Nanobody variants against an anti-sigma factor antagonist

This site on an anti-sigma factor antagonist from Actinomycetes poses a problem of mixed chemistry. A helix presents a nonpolar patch of alanine and valine beside a strand, with acidic and basic side chains all around. A nanobody has to cover the patch while accommodating the charges. The structures and binding effects described here are computed, not measured.

Target sequence: MHIRGDHAEVVVGGRLDVHSAADARTVLHAAVDAGVGDLLLDLSELDFWDATGLGVIMGVHRRAGRAGRRLVLRGVPPQLQRLLVATRLHRILAFEGGLAAESLPRV

Starting nanobody, numbered sequentially like the target: QWQLVESGGGLVQAGGSLRLSCTASGFTFSIYNFGWYRQTAGNEREWVAFISTKGYTLYADSVKGRFTISRDNAKNTVYLQMNSLKPEDTAVYYCAARLGDRGPDSWGQGTPVTVSS

Backbone model:
Amino acid sequence: MHIRGDHAEVVVGGRLDVHSAADARTVLHAAVDAGVGDLLLDLSELDFWDATGLGVIMGVHRRAGRAGRRLVLRGVPPQLQRLLVATRLHRILAFEGGLAAESLPRV
Amino acid sequence: QWQLVESGGGLVQAGGSLRLSCTASGFTFSIYNFGWYRQTAGNEREWVAFISTKGYTLYADSVKGRFTISRDNAKNTVYLQMNSLKPEDTAVYYCAARLGDRGPDSWGQGTPVTVSS
């Protein structure tokens, strides 16, 4: 896992899974606490994720909400986007530019 | 008894450098995350930098590329290397300790930094 950014925008890349989740949560929660307004989470460099990693994203969403901030996702990988739609979590989460362009690649 | 003590502040000319230190005592230092904050008169404290137990870092946009946070677990010390200082960096600098994903739960007394033009 690699992670960089500030209180307004954070990039998470590599693996967001059971092995990196605690570190990601710690850093992302620090970013939520450090600022105001929208927090942009850029997932365009994410190579792999699991259910624990999704739990981190949902936890950041809840913490941001409690702090009067909104978590906004950018660059959601297609497989993760499909899961968010299938589980209806896309109704809870905000996306940069919305979900209007989430067509799956054709075979 | 838990204490955080900042040091290394002072008067410096614009373009200069300072290194701040924050020494912790009465802690198991290695399990804490740390942050640097700064405050000018009449304003709320502004977050500056963060370092996790694993060395992951975040920086405020206003200090990116100029400031570096680091930690030395053997010395129970967090550092803030401040380069290319500007008059707008003038503030009292505070370190804060954070356990896990909680907000800051311990603060130092602060060290003043003045950057003259």
């Amino acid at each position: 896992m690699h992670i960089r950014g500030d209180h307004a925008e954070v990039v998470v890349g590599g693996r967001l899974d059971v092995h990196s989740a605690a570190d990601a949560r710690t850093v992302l929660h620090a970013a939520v606490d450090a600022g105001v307004g929208d927090l942009l989470l850029d997932l365009s460099e994410l190579d792999f994720w699991d259910a624990t990693g999704l739990g981190v994203i949902m936890g950041v969403h809840r913490r941001a909400g409690r702090a009067g901030r909104r978590l906004v996702l950018r660059g959601v990988p297609p497989q993760l986007q499909r899961l968010l739609v299938a589980t209806r979590l896309h109704r809870i989460l905000a996306f940069e530019g919305g979900l209007a362009a989430e067509s799956l690649p054709r075979v | 008894q838990w204490q955080l003590v900042e040091s290394g502040g002072g008067l410096v000319q614009a373009g200069g450098s300072l290194r701040l230190s924050c020494t912790a005592s009465g802690f198991t230092f290695s399990i804490y995350n740390f942050g640097w904050y700064r405050q000018t008169a009449g304003n709320e404290r502004e977050w500056v930098a963060f370092i996790s137990t694993k060395g992951y870092t975040l920086y405020a946009d206003s200090v990116k590329g100029r400031f570096t946070i680091s930690r030395d677990n053997a010395k129970n010390t967090v550092y803030l290397q401040m380069n290319s200082l500007k008059p707008e960096d003038t503030a009292v600098y505070y370190c804060a300790a954070r356990l896990g994903d909680r907000g800051p739960d311990s603060w130092g007394q602060g060290t003043p930094v003045t950057v003259s033009s």

At the start, binder F50, Y56 and L58 lie against a surface that includes target I3, V27, A30 and A31, while framework W47 meets target D6, H7 and A34. Binder K54, K64, R98 and D101 form salt bridges with target D23, D6, D33 and R25, respectively. Each trial is compared with the parent sequence, meaning the best design up to that point.

The first trial examines N33H in CDR1, and the result is a loss of predicted binding relative to the parent sequence. The asparagine only grazes target T26, and the histidine variant has no reliable pose. The ring may fit poorly here, but there are no new contacts to judge from.

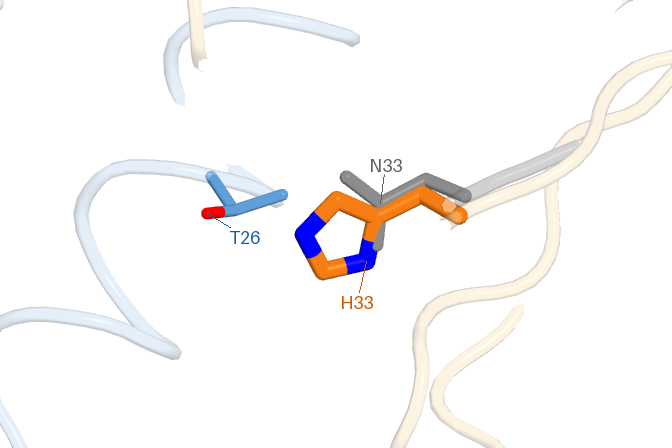
N33H near target T26, with the old side chain in gray, the new one in orange and the target in blue. Only one of the repeated predictions is pictured each time, with dashes for its possible hydrogen bonds; the text goes by what most predictions agree on, which may be fewer bonds.

In the model, G103Y in CDR3 appears to leave the nanobody better at binding. Glycine scarcely reaches target D33 and R63, whereas tyrosine rests against D33. The ring probably supplies contact surface where there was no side chain. G103Y joins the parent sequence.

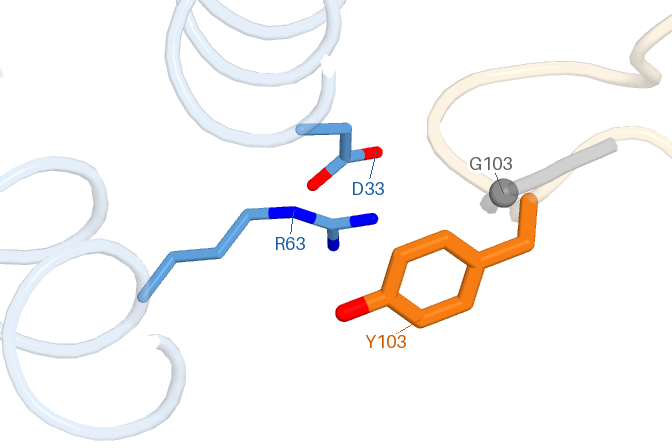
G103Y with target D33 and R63.

D101E, also in CDR3, has an essentially neutral influence on predicted binding. In the current parent, aspartate touches target H29 and hydrogen-bonds to it. The longer glutamate instead lies against target R25 and forms a salt bridge there, keeping the backbone hydrogen bond to target R63. One polar partner seems to compensate for the other, and D101 stays.

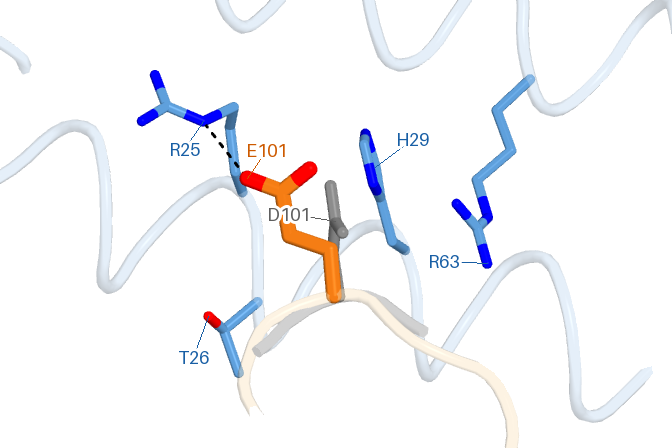
D101E among target R25, T26, H29 and R63.

For K54Y in CDR2, the computed result is a large loss of binding. Lysine lies against target D23 and pairs with its charge, while the tyrosine variant cannot be placed with confidence. A neutral ring cannot make that salt bridge, and its bulk may add to the cost.

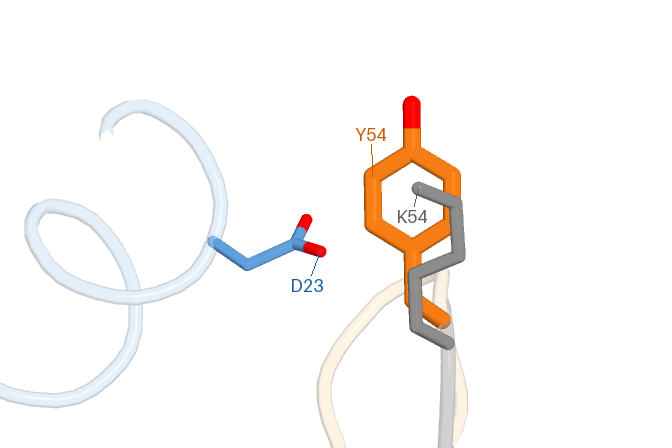
K54Y beside target D23.

R98Y in CDR3 appears to leave the modelled nanobody far worse at binding. Arginine contacts target A30 and bridges to target D33, despite the nearby positive charge of target R63. With tyrosine no dependable pose emerges, which suggests that arginine's contacts outweigh that repulsion.

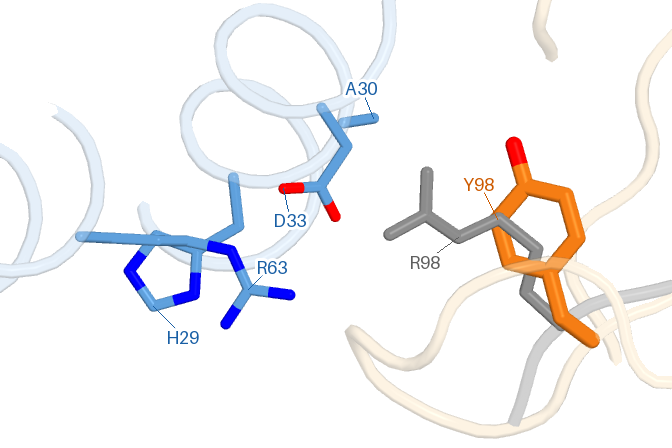
R98Y with target H29, A30, D33 and R63.

N33Q is predicted to disfavor binding. Glutamine settles against target T26, which asparagine only brushes, and binder D101 gains a salt bridge to target R25. These added contacts do not explain the loss, though histidine and glutamine together hint that a larger residue is unwelcome here.

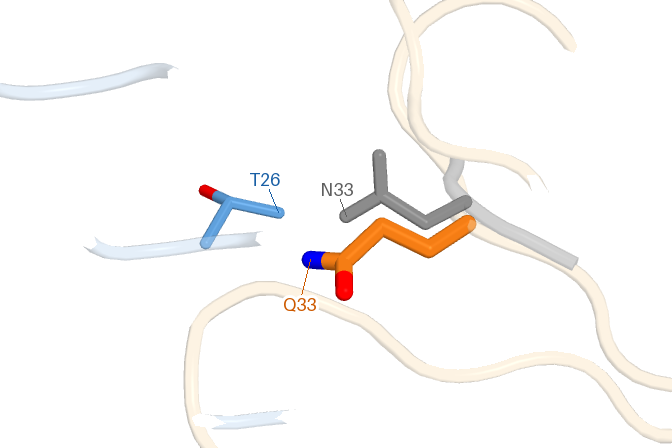
N33Q beside target T26.

With R98Q, predicted binding falls far below that of the parent sequence. The variant has no trustworthy pose to replace arginine's hold on target A30 and D33. Glutamine is polar but shorter and uncharged, so polarity alone seems insufficient.

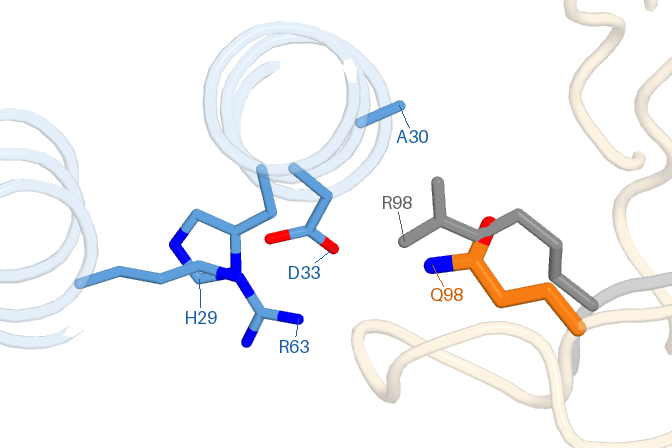
R98Q with target H29, A30, D33 and R63.

In the model, K54G leaves the nanobody worse at binding. Glycine gives up both the packing and the salt bridge with target D23, retaining only a glancing contact. The penalty is smaller than for tyrosine, as might be expected if an absent side chain is easier to tolerate than an ill-fitting one.

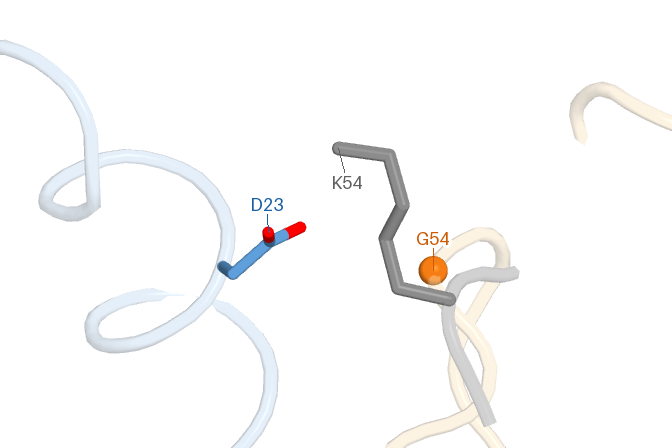
K54G beside target D23.

Y59Q in CDR2 favors predicted binding. Both residues make the same main-chain hydrogen bond with the backbone of target G5, so the contacts offer no explanation. Y59Q is carried forward alongside G103Y.

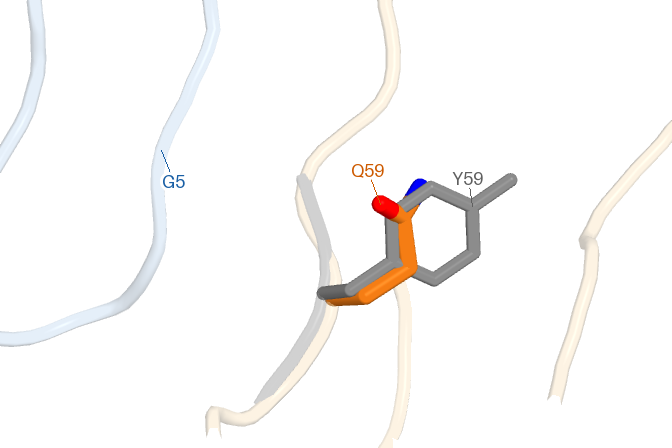
Y59Q beside target G5.

The next trial examines S52D in CDR2, and the result is a large loss in computed binding. Serine sits just within reach of target V27, and the aspartate variant finds no convincing pose. A carboxylate may be costly to strip of water beside that valine, and could also be repelled by target D23.

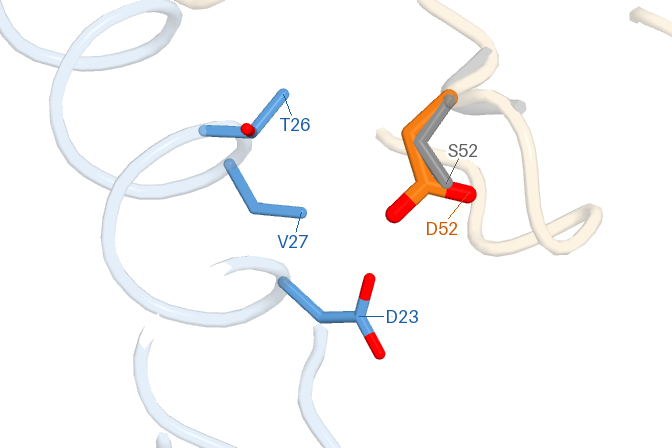
S52D, with the variant laid onto the earlier design's pose, near target D23, T26 and V27.

D101G appears to make the modelled nanobody much worse at binding. The hydrogen bonds to target H29 and R63 disappear, and glycine merely skims target D33 and R63. Binder R98 and Y103 lose their packing on target A30 and D33, respectively, while binder L58 picks up target D6 and A30. This redistribution suggests that the acidic side chain helps hold CDR3 in place, a job flexible glycine would do poorly.

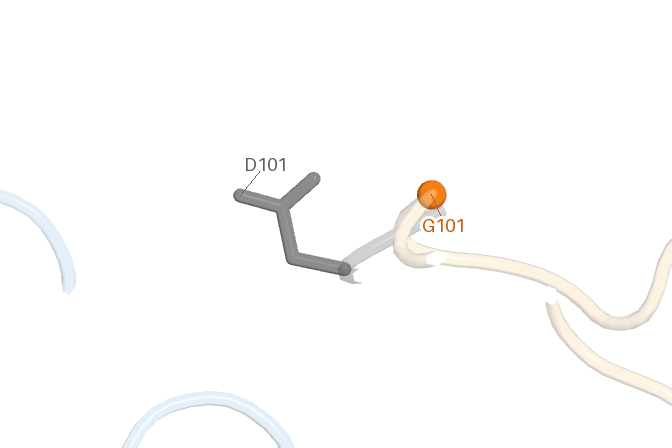
D101G, with the old binder laid onto the new pose.

T57I in CDR2 is predicted to favor binding. Threonine lightly touches target I3 and R4, and isoleucine adds only a faint contact with target G5. Farther away, binder D101 gains packing against target R25. The benefit may be indirect, since the local contacts hardly account for it. T57I enters the parent sequence with Y59Q and G103Y.

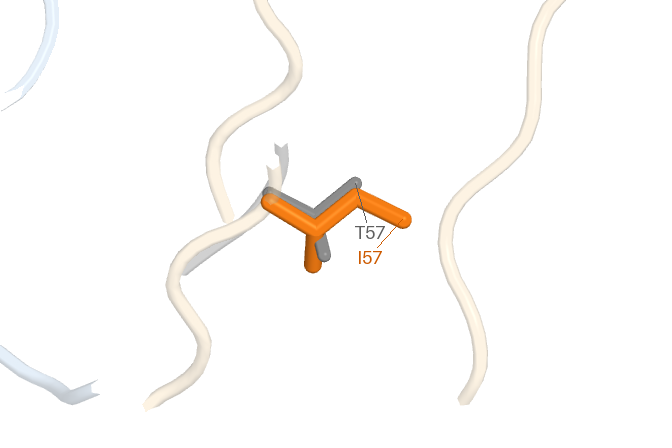
T57I in close-up on the binder.

When R98Y is examined in this updated parent, the result is again a large loss of predicted binding. Tyrosine keeps no stable contact with the target, where arginine engages both A30 and D33. Together with R98Q, this points to a need for a long, positively charged side chain.

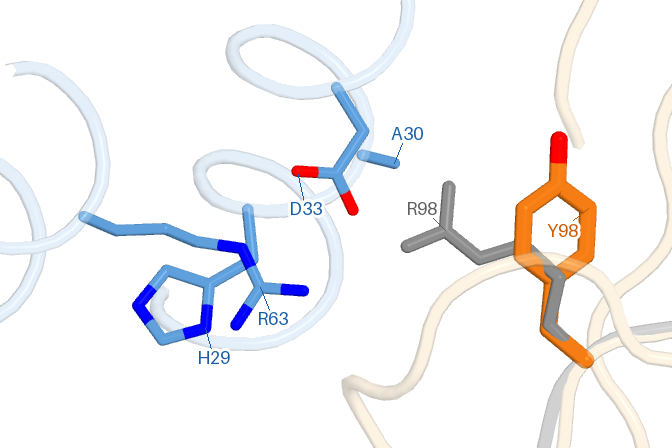
R98Y with target H29, A30, D33 and R63.

In the model, the reversal Q59Y leaves the nanobody far worse at binding. The backbone hydrogen bond to target G5 again survives the exchange. The preference for glutamine thus holds in both directions, now with binder I57 present, although its structural cause remains unclear.

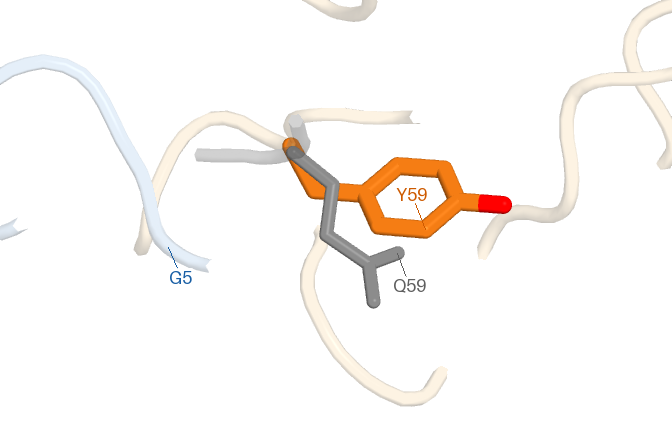
Q59Y beside target G5.

F50M in CDR2 strongly disfavors computed binding. Phenylalanine covers target V27 and A30, but methionine only just reaches A30. Binder Y56 also loses its hydrogen bond to the backbone of target M1, while binder L58 gains contact with target V10. Both residues are hydrophobic, so the breadth and rigidity of the ring probably matter on this patch.

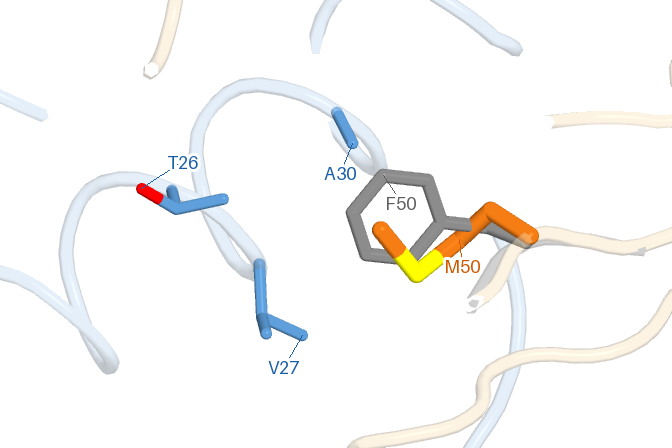
F50M with target T26, V27 and A30.

For K54S, predicted binding is about level with that of the parent sequence. Serine replaces the salt bridge to target D23 with a hydrogen bond. Taken with glycine and tyrosine, this suggests that the position needs a well-placed donor for D23, with positive charge optional. K54 is retained.

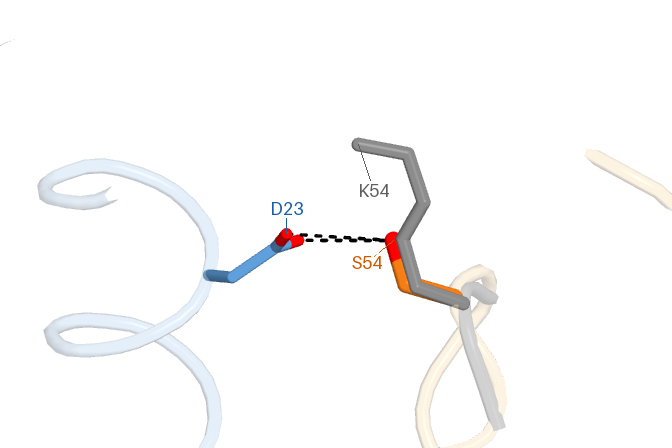
K54S beside target D23.

The best design in the series carries T57I/Y59Q/G103Y. Its predicted binding is far better than that of the start, and its interface is modelled with confidence.

Final sequence: QWQLVESGGGLVQAGGSLRLSCTASGFTFSIYNFGWYRQTAGNEREWVAFISTKGYILQADSVKGRFTISRDNAKNTVYLQMNSLKPEDTAVYYCAARLGDRYPDSWGQGTPVTVSS

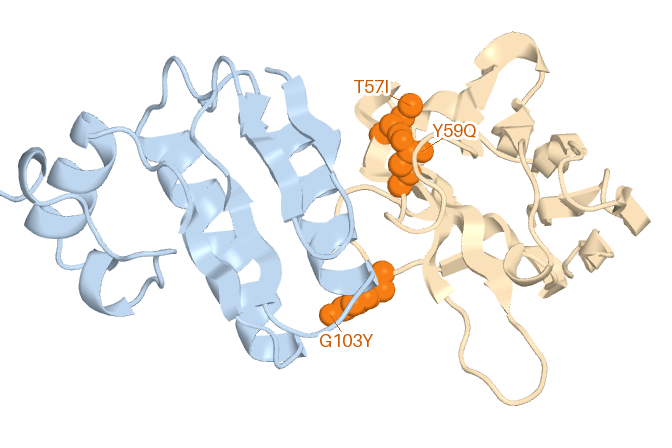
The whole final complex, with the target in pale blue, the binder in pale orange and the side chains that differ from the start as orange spheres.

The predictions favor a binder with a nonpolar center and matched polar partners around it. At the center is aromatic F50 over target V27 and A30, supported by binder W47, Y56 and L58, which were not varied. Around it, the binder does best with arginine at 98 for target D33, lysine or serine at 54 for target D23, and aspartate or glutamate at 101 for target H29 or R25. Tyrosine at 103 adds packing on target D33, while isoleucine at 57 and glutamine at 59 are preferred for reasons the contacts leave open. The binder substitutions to avoid are methionine at 50, aspartate at 52, glycine at 54 or 101, tyrosine at 54 or 59, uncharged tyrosine or glutamine at 98, and histidine or glutamine in place of the smaller N33.